Mutations in a nanobody designed against a DUF4160 domain-containing protein

The target is a DUF4160 domain-containing protein from Clostridia.

Target sequence: MPTICEFLGYKVYMFYQDHSPPHIHVIGKGFRAALSIPEGKLLAGTLPRRVQGVAKMWVRQEATALMQNWLRAEAGEVLQQVKPPEGW

Starting nanobody, numbered sequentially along the chain: DVQLVESGGGLVQAGGSLRLSCAASGFIFNIIATYWGRQAPGKGREWVSGISRDSSETYYASSVKGRFTISRDNAKNTLYLQMNNLKPEDTALYYCATFKYLDASGRHSRTYWGQGTQVTVSS

All structures and all rises or falls in binding described here are computed predictions, and none has been checked by experiment.

1. The first trial makes the mutation A33L in CDR1 of the nanobody, where the alanine has no steady contact with the target. The mutant outperforms the starting design in silico and becomes the parent sequence, on which further mutations are built. Leucine finds no steady partner either, but in CDR3 the binder's S109 gains a hydrogen bond to the backbone of target S20. The benefit may be indirect, with the larger side chain helping to position the neighbouring loop.

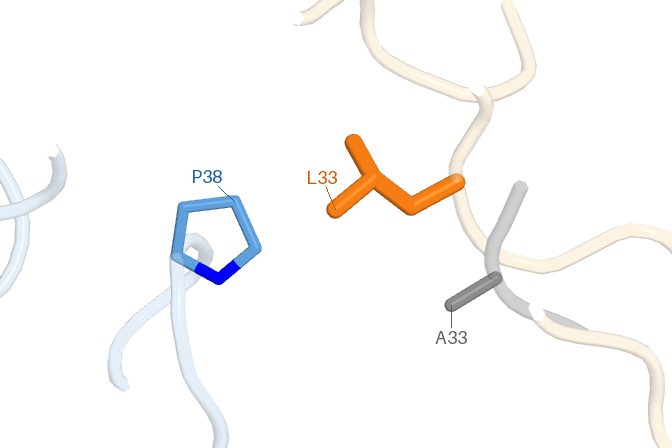
A33L beside target P38, with the old side chain in gray, the new one in orange and the target residue in blue. Throughout, dashed lines are the polar contacts of just the one model drawn; only those that persist from model to model count as bonds in the text.

2. Y35R replaces a CDR1 tyrosine that only grazes target L71. Computed binding goes down, and the parent sequence stays as it is. The mutant cannot be placed on the target with confidence, so there are no new contacts to interpret. One possibility is that a charged, flexible arginine is a poor substitute for an aromatic ring near the target's hydrophobic M67, W70 and L71.

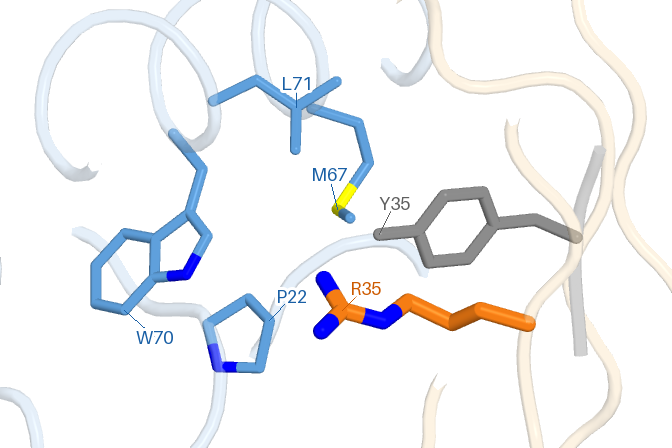
Y35R with target residues P22, M67, W70 and L71.

3. In CDR2, S52T adds a methyl group to a serine that makes no lasting contact with the target. This variant underperforms the parent sequence in silico and is dropped. No reliable model of its complex emerges. Threonine's branched side chain might disturb the shape of the loop, but the contacts offer no explanation.

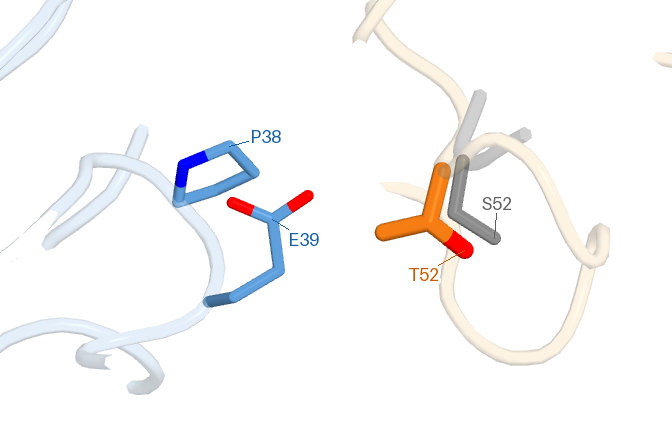
S52T with target residues P38 and E39.

4. F99I changes a CDR3 phenylalanine that rests against target P22. Computed binding goes up, and the mutation joins A33L in the parent sequence. Isoleucine keeps the contact with P22, while the binder's L33 now packs against target M67. A smaller hydrophobic side chain seems sufficient to cover the proline, and removing the ring may let CDR1 settle closer to the target helix.

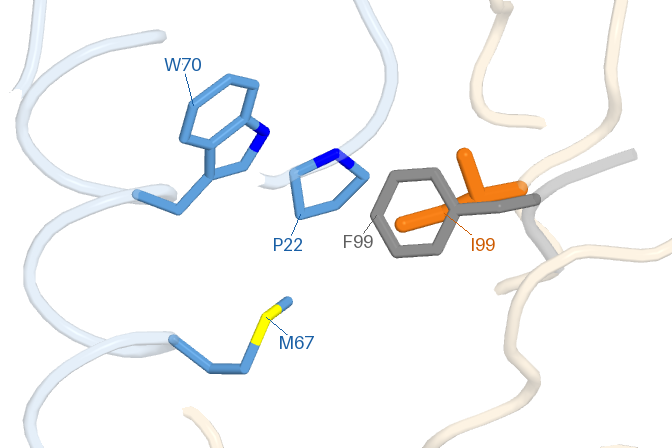
F99I among target residues P22, M67 and W70.

5. G106Y puts a large aromatic side chain on a CDR3 glycine that lightly brushes target P21. Computed binding is essentially unchanged, so the glycine stays. The tyrosine makes no more than the same glancing contact with P21. The position appears to have room for bulk, but bulk that buries little target surface has little to contribute.

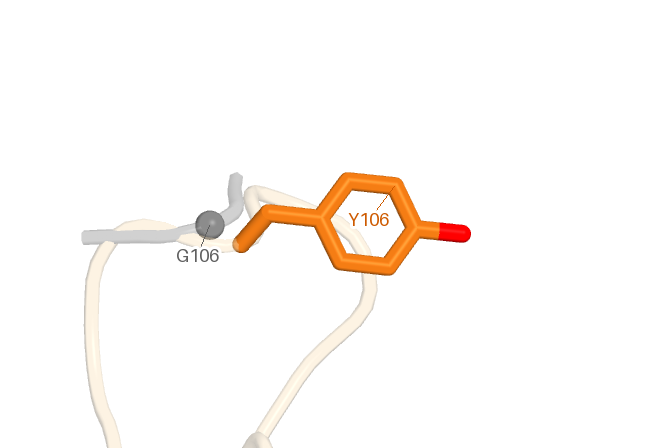
G106Y, with no target residue near enough to be drawn.

6. S109A removes the hydroxyl from a well-connected CDR3 serine, which shares a backbone-to-backbone hydrogen bond with target H19, hydrogen-bonds to the backbone of S20 and lies against P21. In silico the mutant is about level with the parent sequence, and it is not carried forward. Alanine loses the bond to S20 but retains the other interactions. The hydroxyl thus seems dispensable, perhaps because bonding to the target merely repays the cost of giving up water.

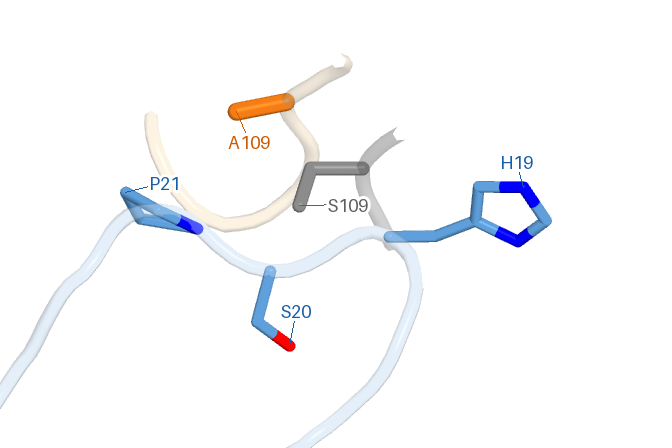
S109A beside target residues H19, S20 and P21.

7. Y35N exchanges the CDR1 tyrosine at the fringe of target L71 for a short, neutral amide. Computed binding goes down sharply, and the tyrosine is retained. As with arginine, the binder has no dependable docked position. Since both a long charged residue and a small polar one do worse, the ring probably matters more than its light contact suggests, either by filling space beside the target helix or by supporting the binder's own loops.

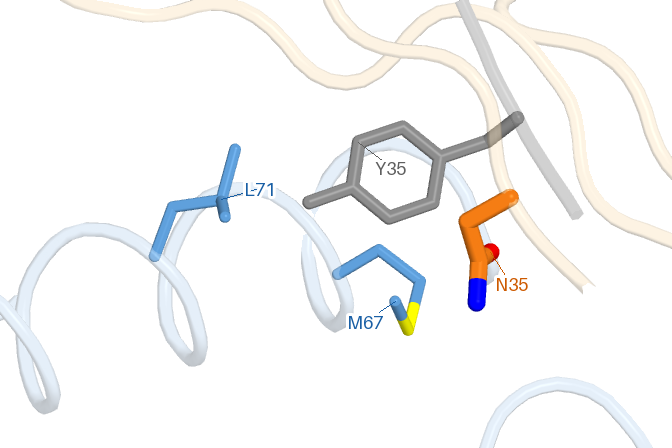
Y35N with target residues M67 and L71.

8. I99W installs the largest aromatic side chain where the binder's isoleucine meets target P22. The variant underperforms in silico, leaving I99 in place. Tryptophan spreads across target S20, P21 and P22, and binder Y35 gains packing against target M67. However, binder I32 loses its contact with P21, and binder L33 parts from both P38 and M67. The indole probably wedges part of CDR1 away from the target, which agrees with the earlier advantage of isoleucine over phenylalanine.

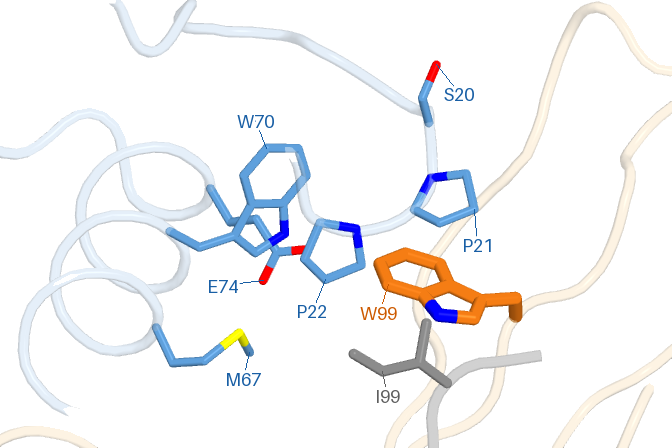
I99W among target residues S20, P21, P22, M67, W70 and E74.

9. R53S trades a CDR2 arginine, which has no stable partner on the target, for a small uncharged residue. The trial leaves computed binding about where it was, and the parent sequence keeps its arginine. Serine is equally detached from the target, suggesting that neither length nor positive charge matters much here.

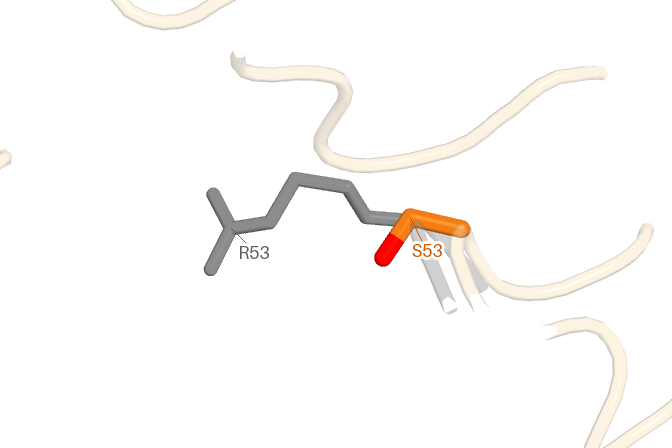
R53S, with no target residue within drawing range.

10. L33Y alters the CDR1 leucine that now sits against target P38 and M67. The mutant underperforms by a wide margin in silico and is discarded. Its placement on the target is too uncertain for contacts to be assigned. A plausible reading is that the space between the proline and the methionine accepts leucine but cannot hold a longer, rigid ring tipped with a hydroxyl.

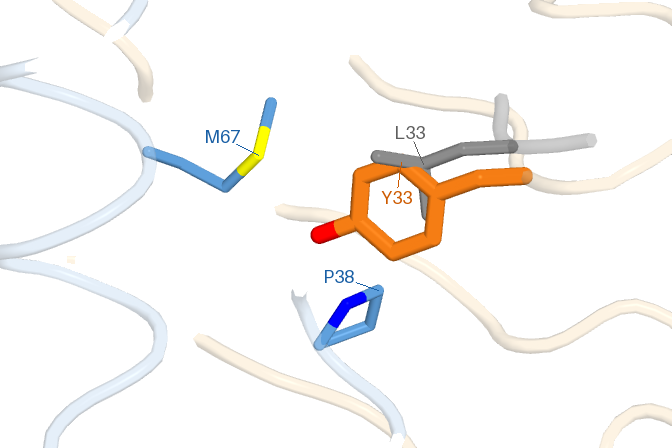
L33Y with target residues P38 and M67.

11. Y101F takes the hydroxyl off a CDR3 tyrosine that packs against target P21. There is no appreciable change in computed binding, and the mutation is not adopted. Phenylalanine meets P21 just as tyrosine does. Aromatic rings commonly pair well with proline, and the ring shared by these residues is likely the part that counts.

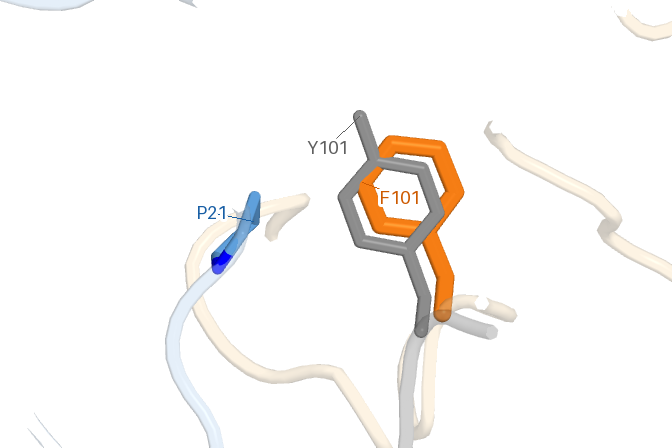
Y101F beside target P21.

12. T111Y enlarges a CDR3 threonine that has no persistent target contact in the parent sequence. Computed binding goes down steeply, so the threonine remains. The tyrosine forms a hydrogen bond to target W70, but the binder's framework residue R45 loses its packing against target L71. The ring may crowd the region where the framework meets the helix, at a cost that the new bond cannot cover.

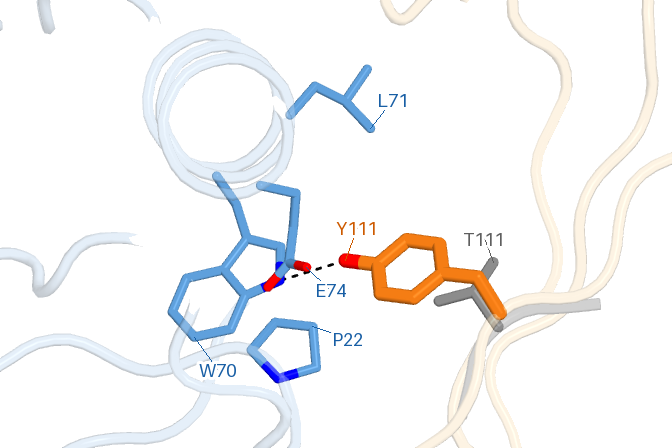
T111Y among target residues P22, W70, L71 and E74.

13. S109Y places a ring at the CDR3 serine that hydrogen-bonds to target H19 and S20 and touches P21. This mutant underperforms the parent sequence in silico and is set aside. Tyrosine packs along the same residues without the hydrogen bonds, and the binder shifts on the target. In the new position, binder L33 reaches target P22, binder Y35 reaches target W70, and binder S62 makes a backbone hydrogen bond to target T64. Meanwhile the binder's L33, Y59 and Y101 lose their packing against target M67, A63 and P21, respectively. Given that alanine is tolerated, position 109 probably needs to be small so that the two backbones can meet.

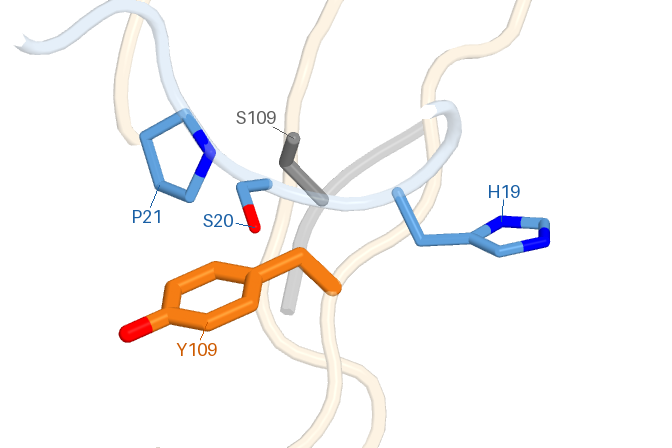
S109Y beside target residues H19, S20 and P21.

14. I32G removes the whole side chain from a CDR1 isoleucine that leans on target P21. The glycine variant outperforms in silico, and the parent sequence now carries I32G along with A33L and F99I. Glycine has no steady target contact of its own, but R107 in CDR3 now packs against target L43 and hydrogen-bonds to its backbone. The vacated space, or glycine's greater backbone freedom, may allow CDR3 to lie more favorably on the target.

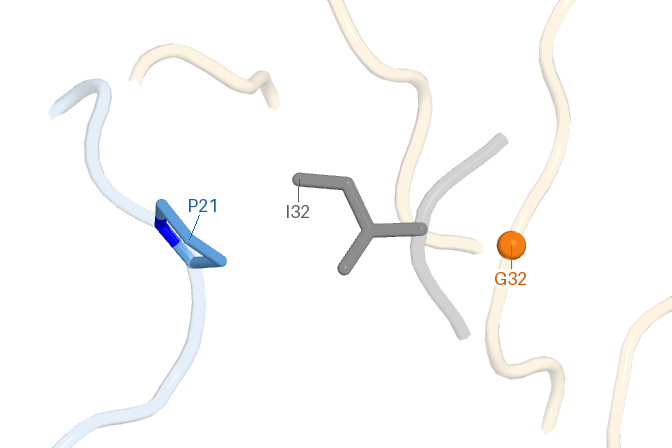
I32G beside target P21.

15. E57D shortens the CDR2 glutamate that forms a salt bridge with target R60. Computed binding holds roughly steady, and glutamate is kept. Aspartate makes the same salt bridge. The long, flexible arginine can presumably adjust to either acid, so the exact reach of the negative charge seems unimportant.

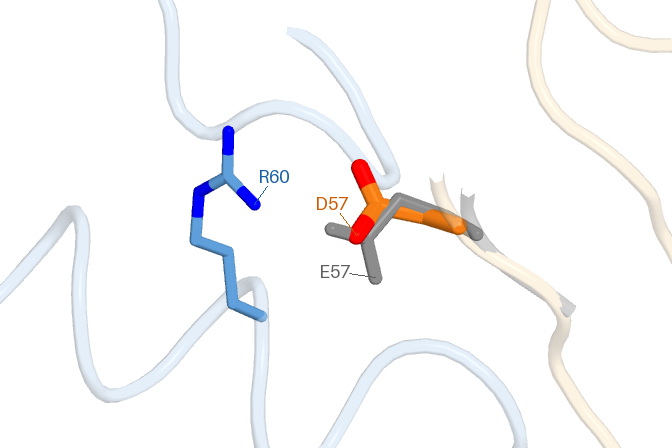
E57D with target R60.

16. Y101F is tried again, now with G32 in the parent sequence and the CDR3 tyrosine still resting on target P21. Mutant and parent perform about equally in silico, and tyrosine stays. Phenylalanine preserves the contact with the proline, so the hydroxyl appears unnecessary in this background as well.

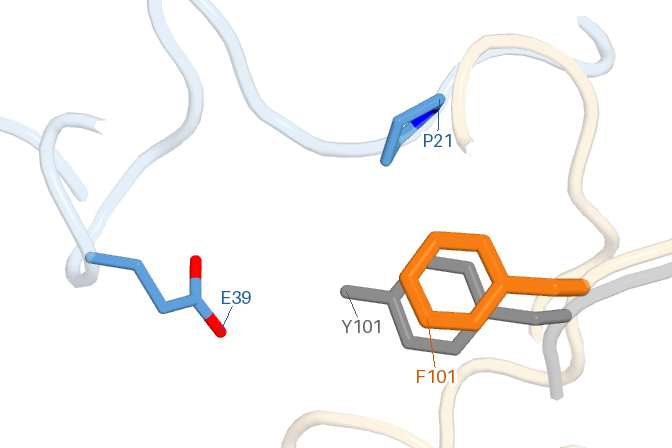
Y101F with target residues P21 and E39.

17. L33A restores the original CDR1 alanine in place of the leucine that contacts target P38 and M67. Computed binding goes down a long way, and the reversion is rejected. Alanine only skims target E39, and framework W47 of the binder loses its packing against target L71. A methyl group is apparently too short to span the gap between P38 and M67. Together with the tyrosine result, this points to a site that favors a medium-sized aliphatic side chain.

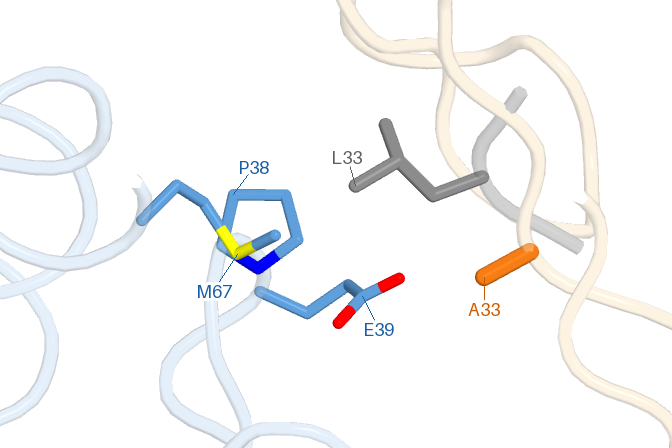
L33A with target residues P38, E39 and M67.

18. R107L replaces the CDR3 arginine that lies against target L43 and hydrogen-bonds to its backbone. The result in silico is close to a tie, and the parent sequence is unchanged. Leucine maintains the packing but gives up the hydrogen bond. Either that bond adds little, or a better hydrophobic match with L43 makes up for its loss.

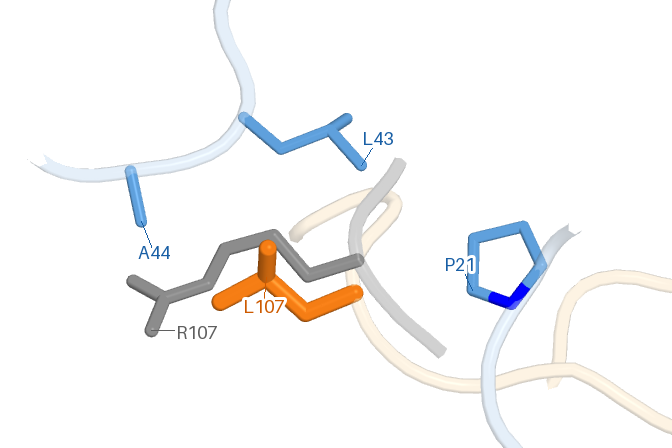
R107L with target residues P21, L43 and A44.

19. S105E introduces a negative charge at a CDR3 serine with no regular contact on the target. Computed binding hardly moves, and the mutation is left out. Glutamate comes just within reach of target K41 and L43, without forming a salt bridge to the lysine. Opposite charges that meet so loosely are probably well screened by water.

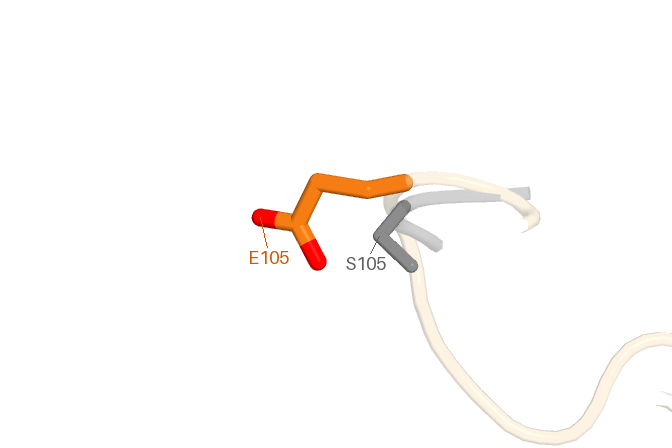
S105E, shown without target residues because none is close enough to draw.

The best design overall is the parent sequence established in trial 14, which carries I32G, A33L and F99I. It far outperforms the starting nanobody in silico, although its interface is predicted with only moderate confidence.

Final sequence: DVQLVESGGGLVQAGGSLRLSCAASGFIFNIGLTYWGRQAPGKGREWVSGISRDSSETYYASSVKGRFTISRDNAKNTLYLQMNNLKPEDTALYYCATIKYLDASGRHSRTYWGQGTQVTVSS

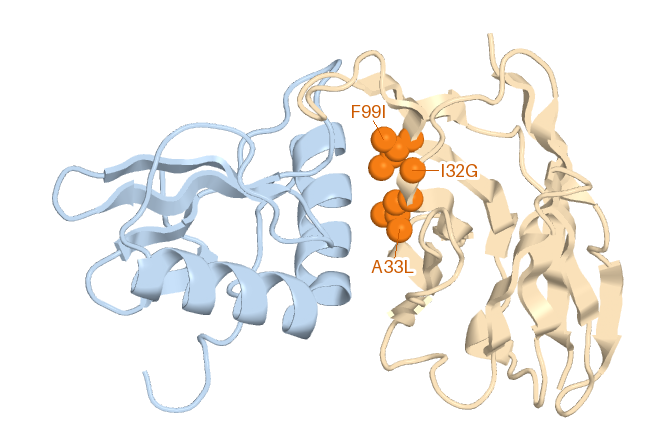
The whole final complex, with the target in pale blue, the binder in pale orange and the side chains that differ from the start as orange spheres.

The predictions favor a binder that covers the target's prolines and the helix face around M67 with hydrophobic side chains of well-matched size. Binder position 33 does best with leucine, which meets target P38 and M67, and position 99 does better against target P22 with isoleucine than with either aromatic residue tried. Tyrosine at 35, which packs against M67 in the final model, is preferred to arginine or asparagine. Glycine is preferred to isoleucine at 32, possibly because it makes room for CDR3.

Along the target loop from H19 to P21, the models favor a small residue at binder position 109, pairing backbone to backbone with H19, and accept tyrosine or phenylalanine at 101 against P21. Either acid serves at 57 opposite target R60, and either arginine or leucine at 107 against target L43.

The binder also has modelled contacts that no trial mutates directly. Its Y59 rests on target P38 and A63, and its framework residues R45, W47, Y60 and W113 engage the helix from T64 to E74. Large drops in computed binding in trials 12 and 17 coincide with lost framework packing against target L71, so that contact seems worth preserving.

The predictions disfavor large rings at binder positions 33, 99, 109 and 111, as well as alanine at 33, loss of the ring at 35 and threonine at 52. The changes tried at 53, 105 and 106 make little difference. On this target, a bulky residue that gains a local contact can displace others nearby, and the favored designs let CDR1, CDR3 and the framework all reach the surface together.